Substitutions in a minibinder against a RelE/ParE family toxin

The target is a type II toxin-antitoxin system toxin of the RelE/ParE family, from Hyphomicrobiales: MTLKLKVRTSAQNDLLEIWRFVAVNDADAADRLLDRIDKVFAMLADHALAGRARPELGAGVRSFPTGSYIVFYRYDDGGTIDVVRVLSGFLDFGDDDFL

The starting design is a helical minibinder of 74 residues: MSRKEIVEQVVKIAAKYIENGEYDKLYEFAVDVGETNEELFALVIALAAMIEGDKEAAEKHLNKFLELWDRRNQ

The site on the target combines helical residues (Arg36, Lys39, Val40, Met43, Asp46), strand residues (Arg62, Phe64, Pro65, Thr66) and loop residues (Met1, His47, Leu49, Ala50, Arg52, Ala53, Gly67). The binder meets it with its second, third and fourth helices. All structures here are predictions, and the rankings are computed from their interfaces, not measured. Each mutant is made from the running best and compared with it.

The first mutant, Phe41→Met + Asp54→Asn + Ala57→Met, ranks far worse, and no reliable complex is predicted. In the starting design, Phe41 rests against the target's Met43, His47, Ala50 and Phe64, Asp54 forms a salt bridge with target Arg62, and Ala57 only grazes target Leu49. The mutant gives up an aromatic ring and a charge while adding bulk, and any of these could be responsible.

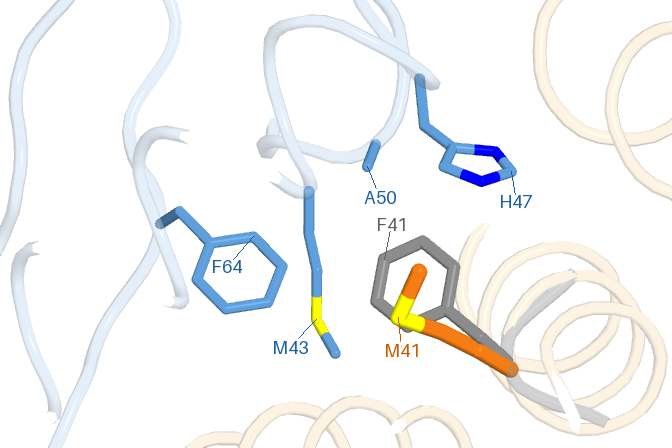
Phe41→Met overlaid on the earlier pose near target Met43, His47, Ala50 and Phe64, with the old side chain gray, the new one orange and target residues blue. Throughout, dashed lines are the polar contacts of just the one model drawn; the discussion ignores those that don't recur across predictions.

Glu28→Lys + Phe41→Trp + Glu56→Asp also ranks far worse, without a dependable pose. Glu28, on the second helix, pairs with target Arg36 and hydrogen-bonds to target Thr66 and the backbone of Gly67, so lysine would put a positive charge beside an arginine. Tryptophan may crowd position 41, and aspartate shortens a side chain that lies on target Leu49. Their effects cannot be separated.

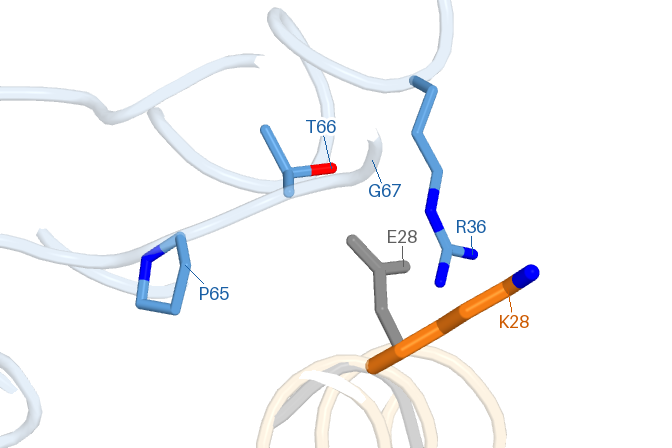
Glu28→Lys overlaid on the earlier pose, with target Arg36, Pro65, Thr66 and Gly67.

On its own, Glu35→Leu ranks far worse. Glu35, also on the second helix, forms salt bridges with the target's Arg36 and Lys39, and with leucine the binder can no longer be placed with confidence. The likely reason is that a hydrocarbon side chain offers these positive groups no charge partner.

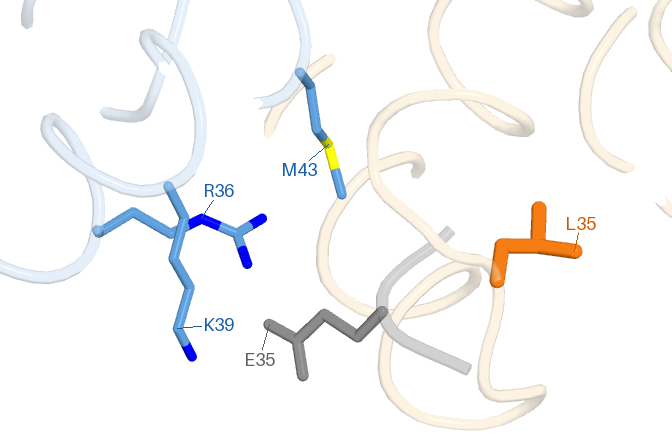
Leu replacing Glu35, superposed on the earlier pose beside target Arg36, Lys39 and Met43.

Asp24→Glu + Glu38→Lys + Lys64→Gln ranks worse. Binder position 24 loses its packing on target Pro65. Lys38 removes a like-charge approach to target Asp46, but only brushes that residue and gives up the hydrogen bond and packing that Glu38 had with target His47. Gln64, replacing a lysine that hardly reached the target, hydrogen-bonds to His47 and the Asp46 backbone, and binder His61 gains a hydrogen bond to the backbone of target Ala50. The gains apparently do not cover the losses.

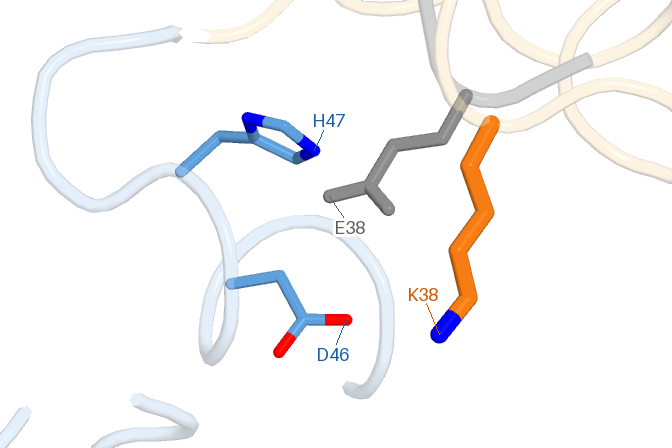
Glu38→Lys with target Asp46 and His47.

The single substitution Glu28→Asp ranks better and becomes the running best. Aspartate keeps the salt bridge and backbone hydrogen bond with target Arg36, along with the hydrogen bond to the Gly67 backbone, though the contacts with Thr66 go. Elsewhere, binder Val31 now packs against target Val40, and binder Lys64 against target His47. The shorter acid may let the helix settle closer while preserving the charge pair.

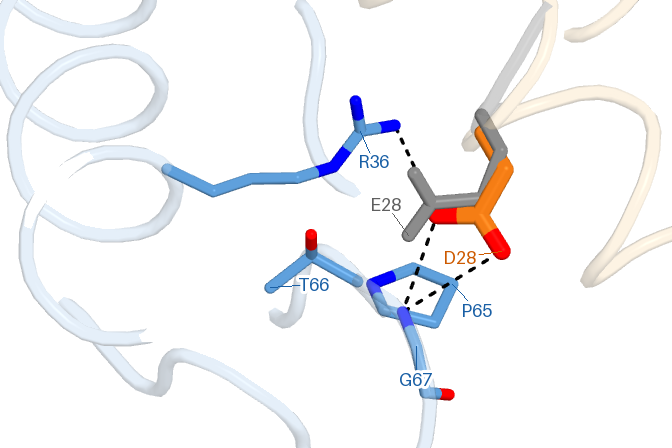
Glu28→Asp among target Arg36, Pro65, Thr66 and Gly67.

With Asn37→Met + Lys60→Val, the design ranks far worse and its pose is uncertain. Asn37 sits in a binder loop without steady target contact, whereas Lys60, on the fourth helix, lies against target Leu49. Valine may be too short to replace the lysine's hydrocarbon stem, or the loop may need its asparagine to hold its shape.

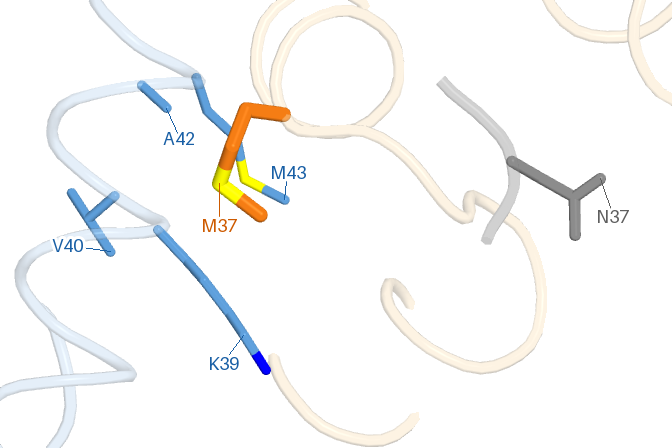
Asn37→Met overlaid on the earlier pose, with target Lys39, Val40, Ala42 and Met43.

Lys60→Pro alone ranks far worse, again with no trustworthy complex. Proline lacks both the reach of lysine toward target Leu49 and the backbone NH that a helix uses for hydrogen bonding. Like valine, it is short and a poor helix former, so lost packing and a disturbed helix are both plausible explanations.

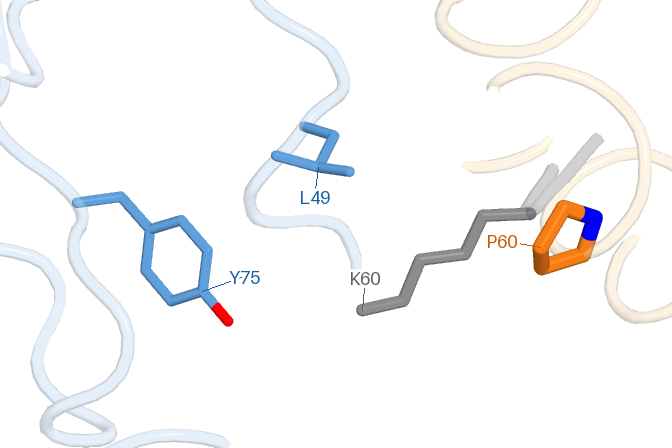
Lys60→Pro superposed on the earlier pose near target Leu49 and Tyr75.

Glu52→Asp + His61→Thr + Arg71→Lys ranks better, and all three substitutions are carried forward. Binder Asp52 packs on target Arg52, as the glutamate did. Thr61 gives up the histidine's packing on the target's His47, Leu49 and Ala50, and position 71 has no steady contact before or after. These contacts do not explain the gain, although they show that His61 is dispensable in this combination.

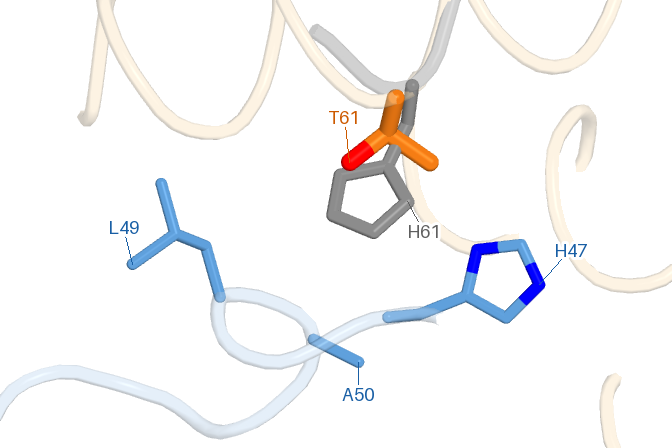
His61→Thr with target His47, Leu49 and Ala50.

The pair Tyr27→Phe + Phe41→Trp ranks far worse, yielding no reliable placement. Binder Tyr27 lies on the target's Phe64 and Pro65, and phenylalanine removes only its hydroxyl. Tryptophan substantially enlarges the ring that faces target Met43, His47, Ala50 and Phe64. Its recurrence in a poorly ranked mutant suggests crowding, but a role for the hydroxyl cannot be excluded.

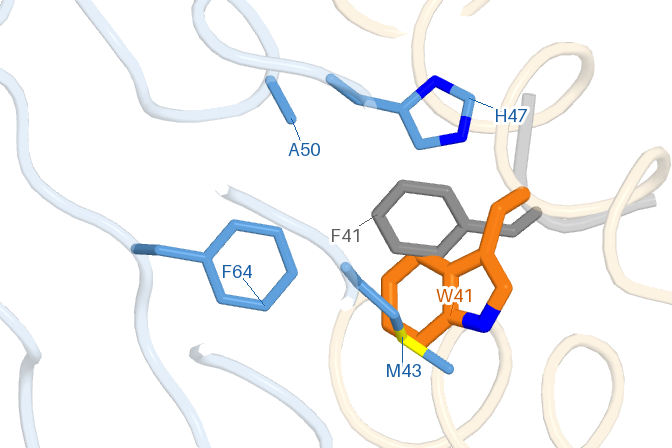
Phe41→Trp overlaid on the earlier pose against target Met43, His47, Ala50 and Phe64.

Glu38→His + Phe41→Val likewise ranks far worse, and the binding mode is unresolved. Histidine removes the negative charge near target Asp46, but also replaces the carboxylate that hydrogen-bonds to target His47. Valine would cover much less of the mostly nonpolar patch beneath Phe41. Position 41 may need a close match in size and shape, though it is not changed alone here.

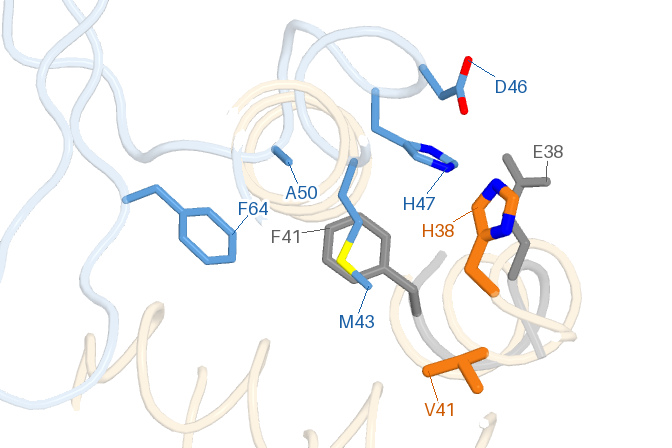
Phe41→Val and Glu38→His on the earlier pose, with target Met43, Asp46, His47, Ala50 and Phe64.

Ile51→Val, which removes just one carbon from the third helix, ranks far worse. Neither side chain makes steady contact with the target. Even so, binder Asp24 loses its packing on target Pro65, and binder Glu35 loses its packing and salt bridge with target Lys39. The effect seems indirect, perhaps a shift in how the binder's helices fit together.

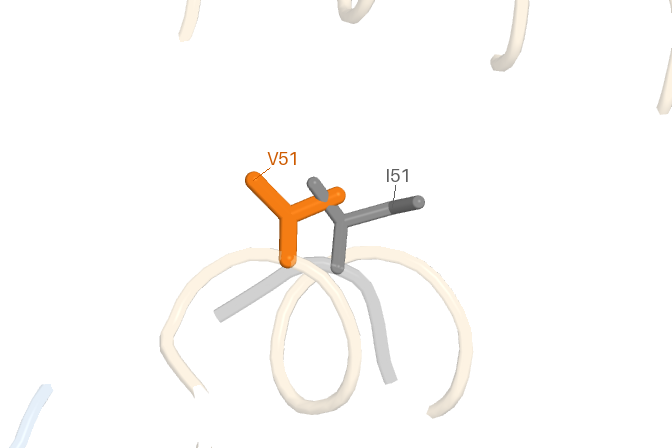
Ile51→Val, with no target residue near enough to be drawn.

Ala42→Pro + Ile51→Val ranks better and is kept as the running best. Ala42, early in the third helix, only skims target His47, whereas Pro42 packs against it. Val51 still has no steady target contact. Binder Glu35 loses its salt bridge to target Arg36, and binder Glu38 loses both its hydrogen bond to target His47 and its unfavorable approach to Asp46. Since Val51 alone ranks far worse, proline makes the difference in this background, possibly through its packing and a small adjustment of the helix.

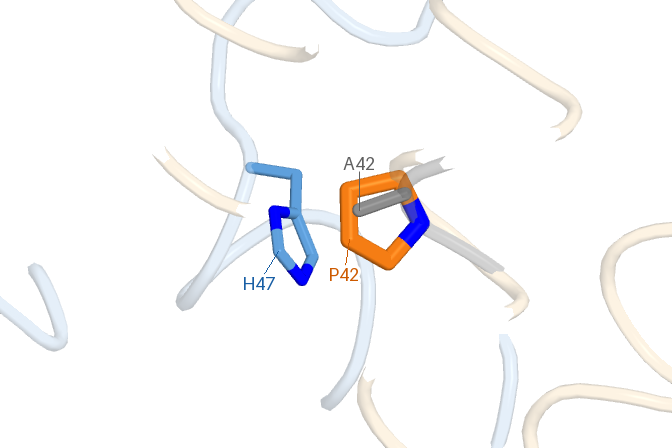
Ala42→Pro beside target His47.

Ala57→Val ranks worse. Both side chains pack on target Leu49 from the fourth helix, but with valine the binder's Asp54 loses its salt bridge to target Arg62 and its Glu56 loses contact with Leu49. The branched side chain probably acts as a wedge, holding its neighbors away from their partners.

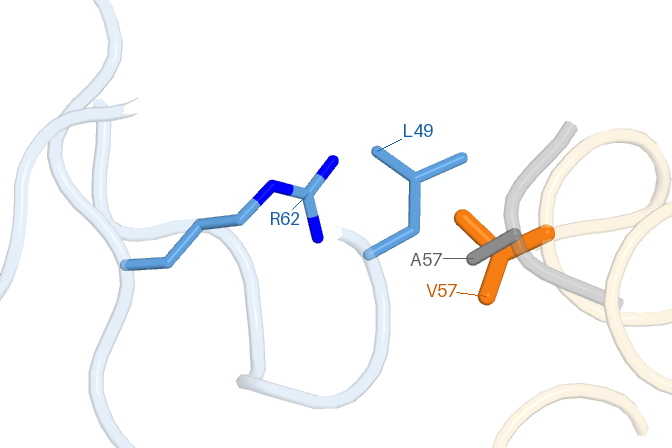
Ala57→Val with target Leu49 and Arg62.

For Val31→Ile + Asp54→Pro + Lys64→Asp, the ranking is far worse and no convincing complex emerges. Binder Val31 nestles among the target's Arg36, Val40, Met43 and Phe64, where an extra carbon may not fit. Proline cannot keep the salt bridge from Asp54 to target Arg62, and aspartate shortens the side chain that rests on target His47 and reverses its charge. No one substitution can be singled out.

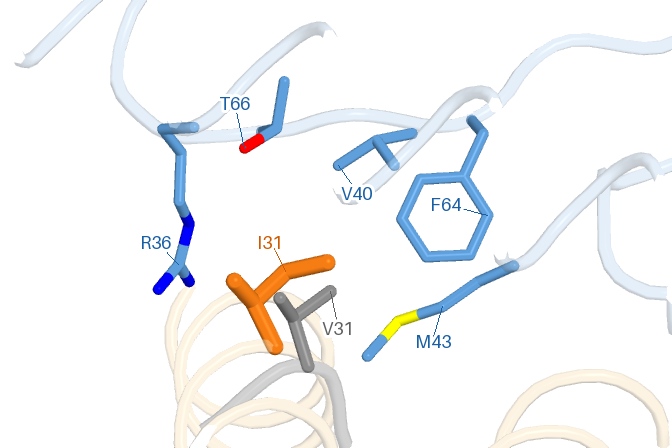
Val31→Ile overlaid on the earlier pose among target Arg36, Val40, Met43, Phe64 and Thr66.

Asp28→Tyr + Phe41→Glu ranks far worse, with no well-defined pose. Tyrosine replaces the compact acid that engages target Arg36 and the Gly67 backbone with a large neutral ring. Glutamate puts a charge where Phe41 covers target Met43, His47, Ala50 and Phe64. Either mismatch could plausibly be enough.

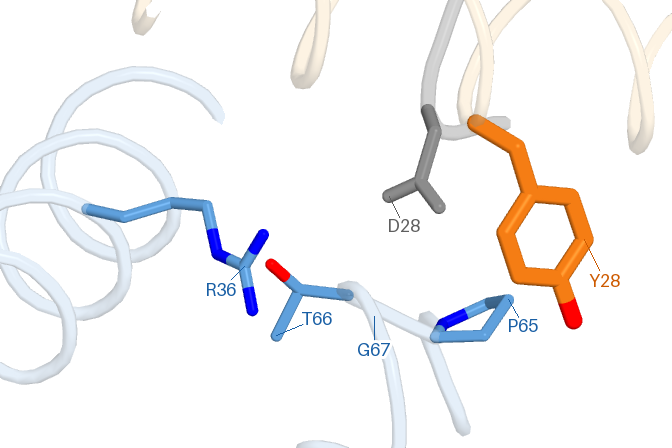
Asp28→Tyr with target Arg36, Pro65, Thr66 and Gly67.

Glu56→Val ranks far worse, and confidence in the pose is lost. Glu56 packs on target Leu49, so a nonpolar replacement might seem suitable. Valine, however, is shorter and less comfortable in a helix. Reach may matter more here than hydrophobicity, which would also fit the earlier mutant carrying aspartate at this position.

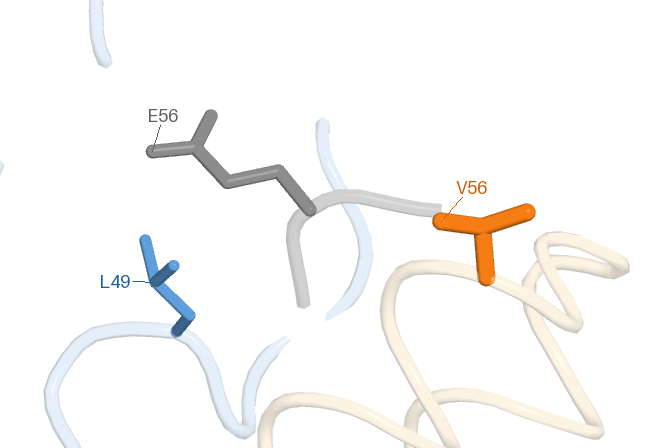
Glu56→Val superposed on the earlier pose next to target Leu49.

The best design overall carries Glu28→Asp + Ala42→Pro + Ile51→Val + Glu52→Asp + His61→Thr + Arg71→Lys. It ranks far better than the start, and its interface is predicted with confidence. Its sequence is: MSRKEIVEQVVKIAAKYIENGEYDKLYDFAVDVGETNEELFPLVIALAAMVDGDKEAAEKTLNKFLELWDKRNQ

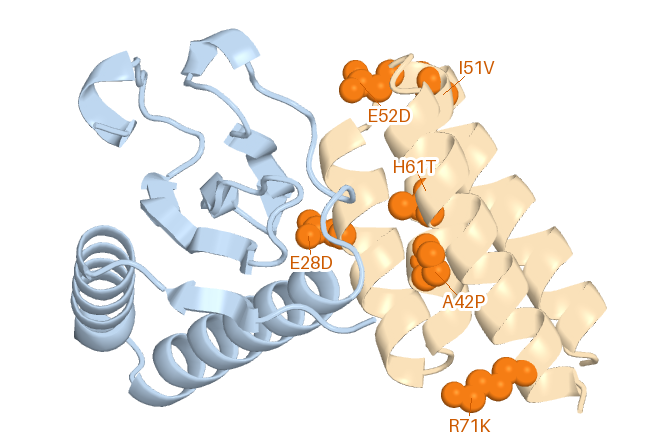
The final complex, with the target pale blue, the binder pale orange and the side chains that differ from the start as orange spheres.

Against this target, the predictions favor a closely fitted nonpolar center. Binder Val31, Phe41 and Ile45 cover the patch around target Met43, Ala50 and Phe64, while Tyr27 rests on Phe64 and Pro65. Every mutant that replaces Phe41 ranks far worse, although each carries other substitutions too. At target His47, the preferred design adds packing from Pro42 and Lys64.

Around that center, the predictions favor acids facing the target's positive charges: Asp28 and Asp32 at Arg36, Glu35 at Lys39, Asp52 at Arg52 and Asp54 at Arg62. At position 28, the shorter acid is preferred. Target Leu49 appears best served by a small Ala57 together with the long side chains of Glu56 and Lys60.

The predictions disfavor leucine in place of the acid at 35, valine at 56 or 57, proline at 60, and Val51 without Pro42. Even a conservative substitution away from the interface can change the modelled fit, so each needs judging in the design that carries it.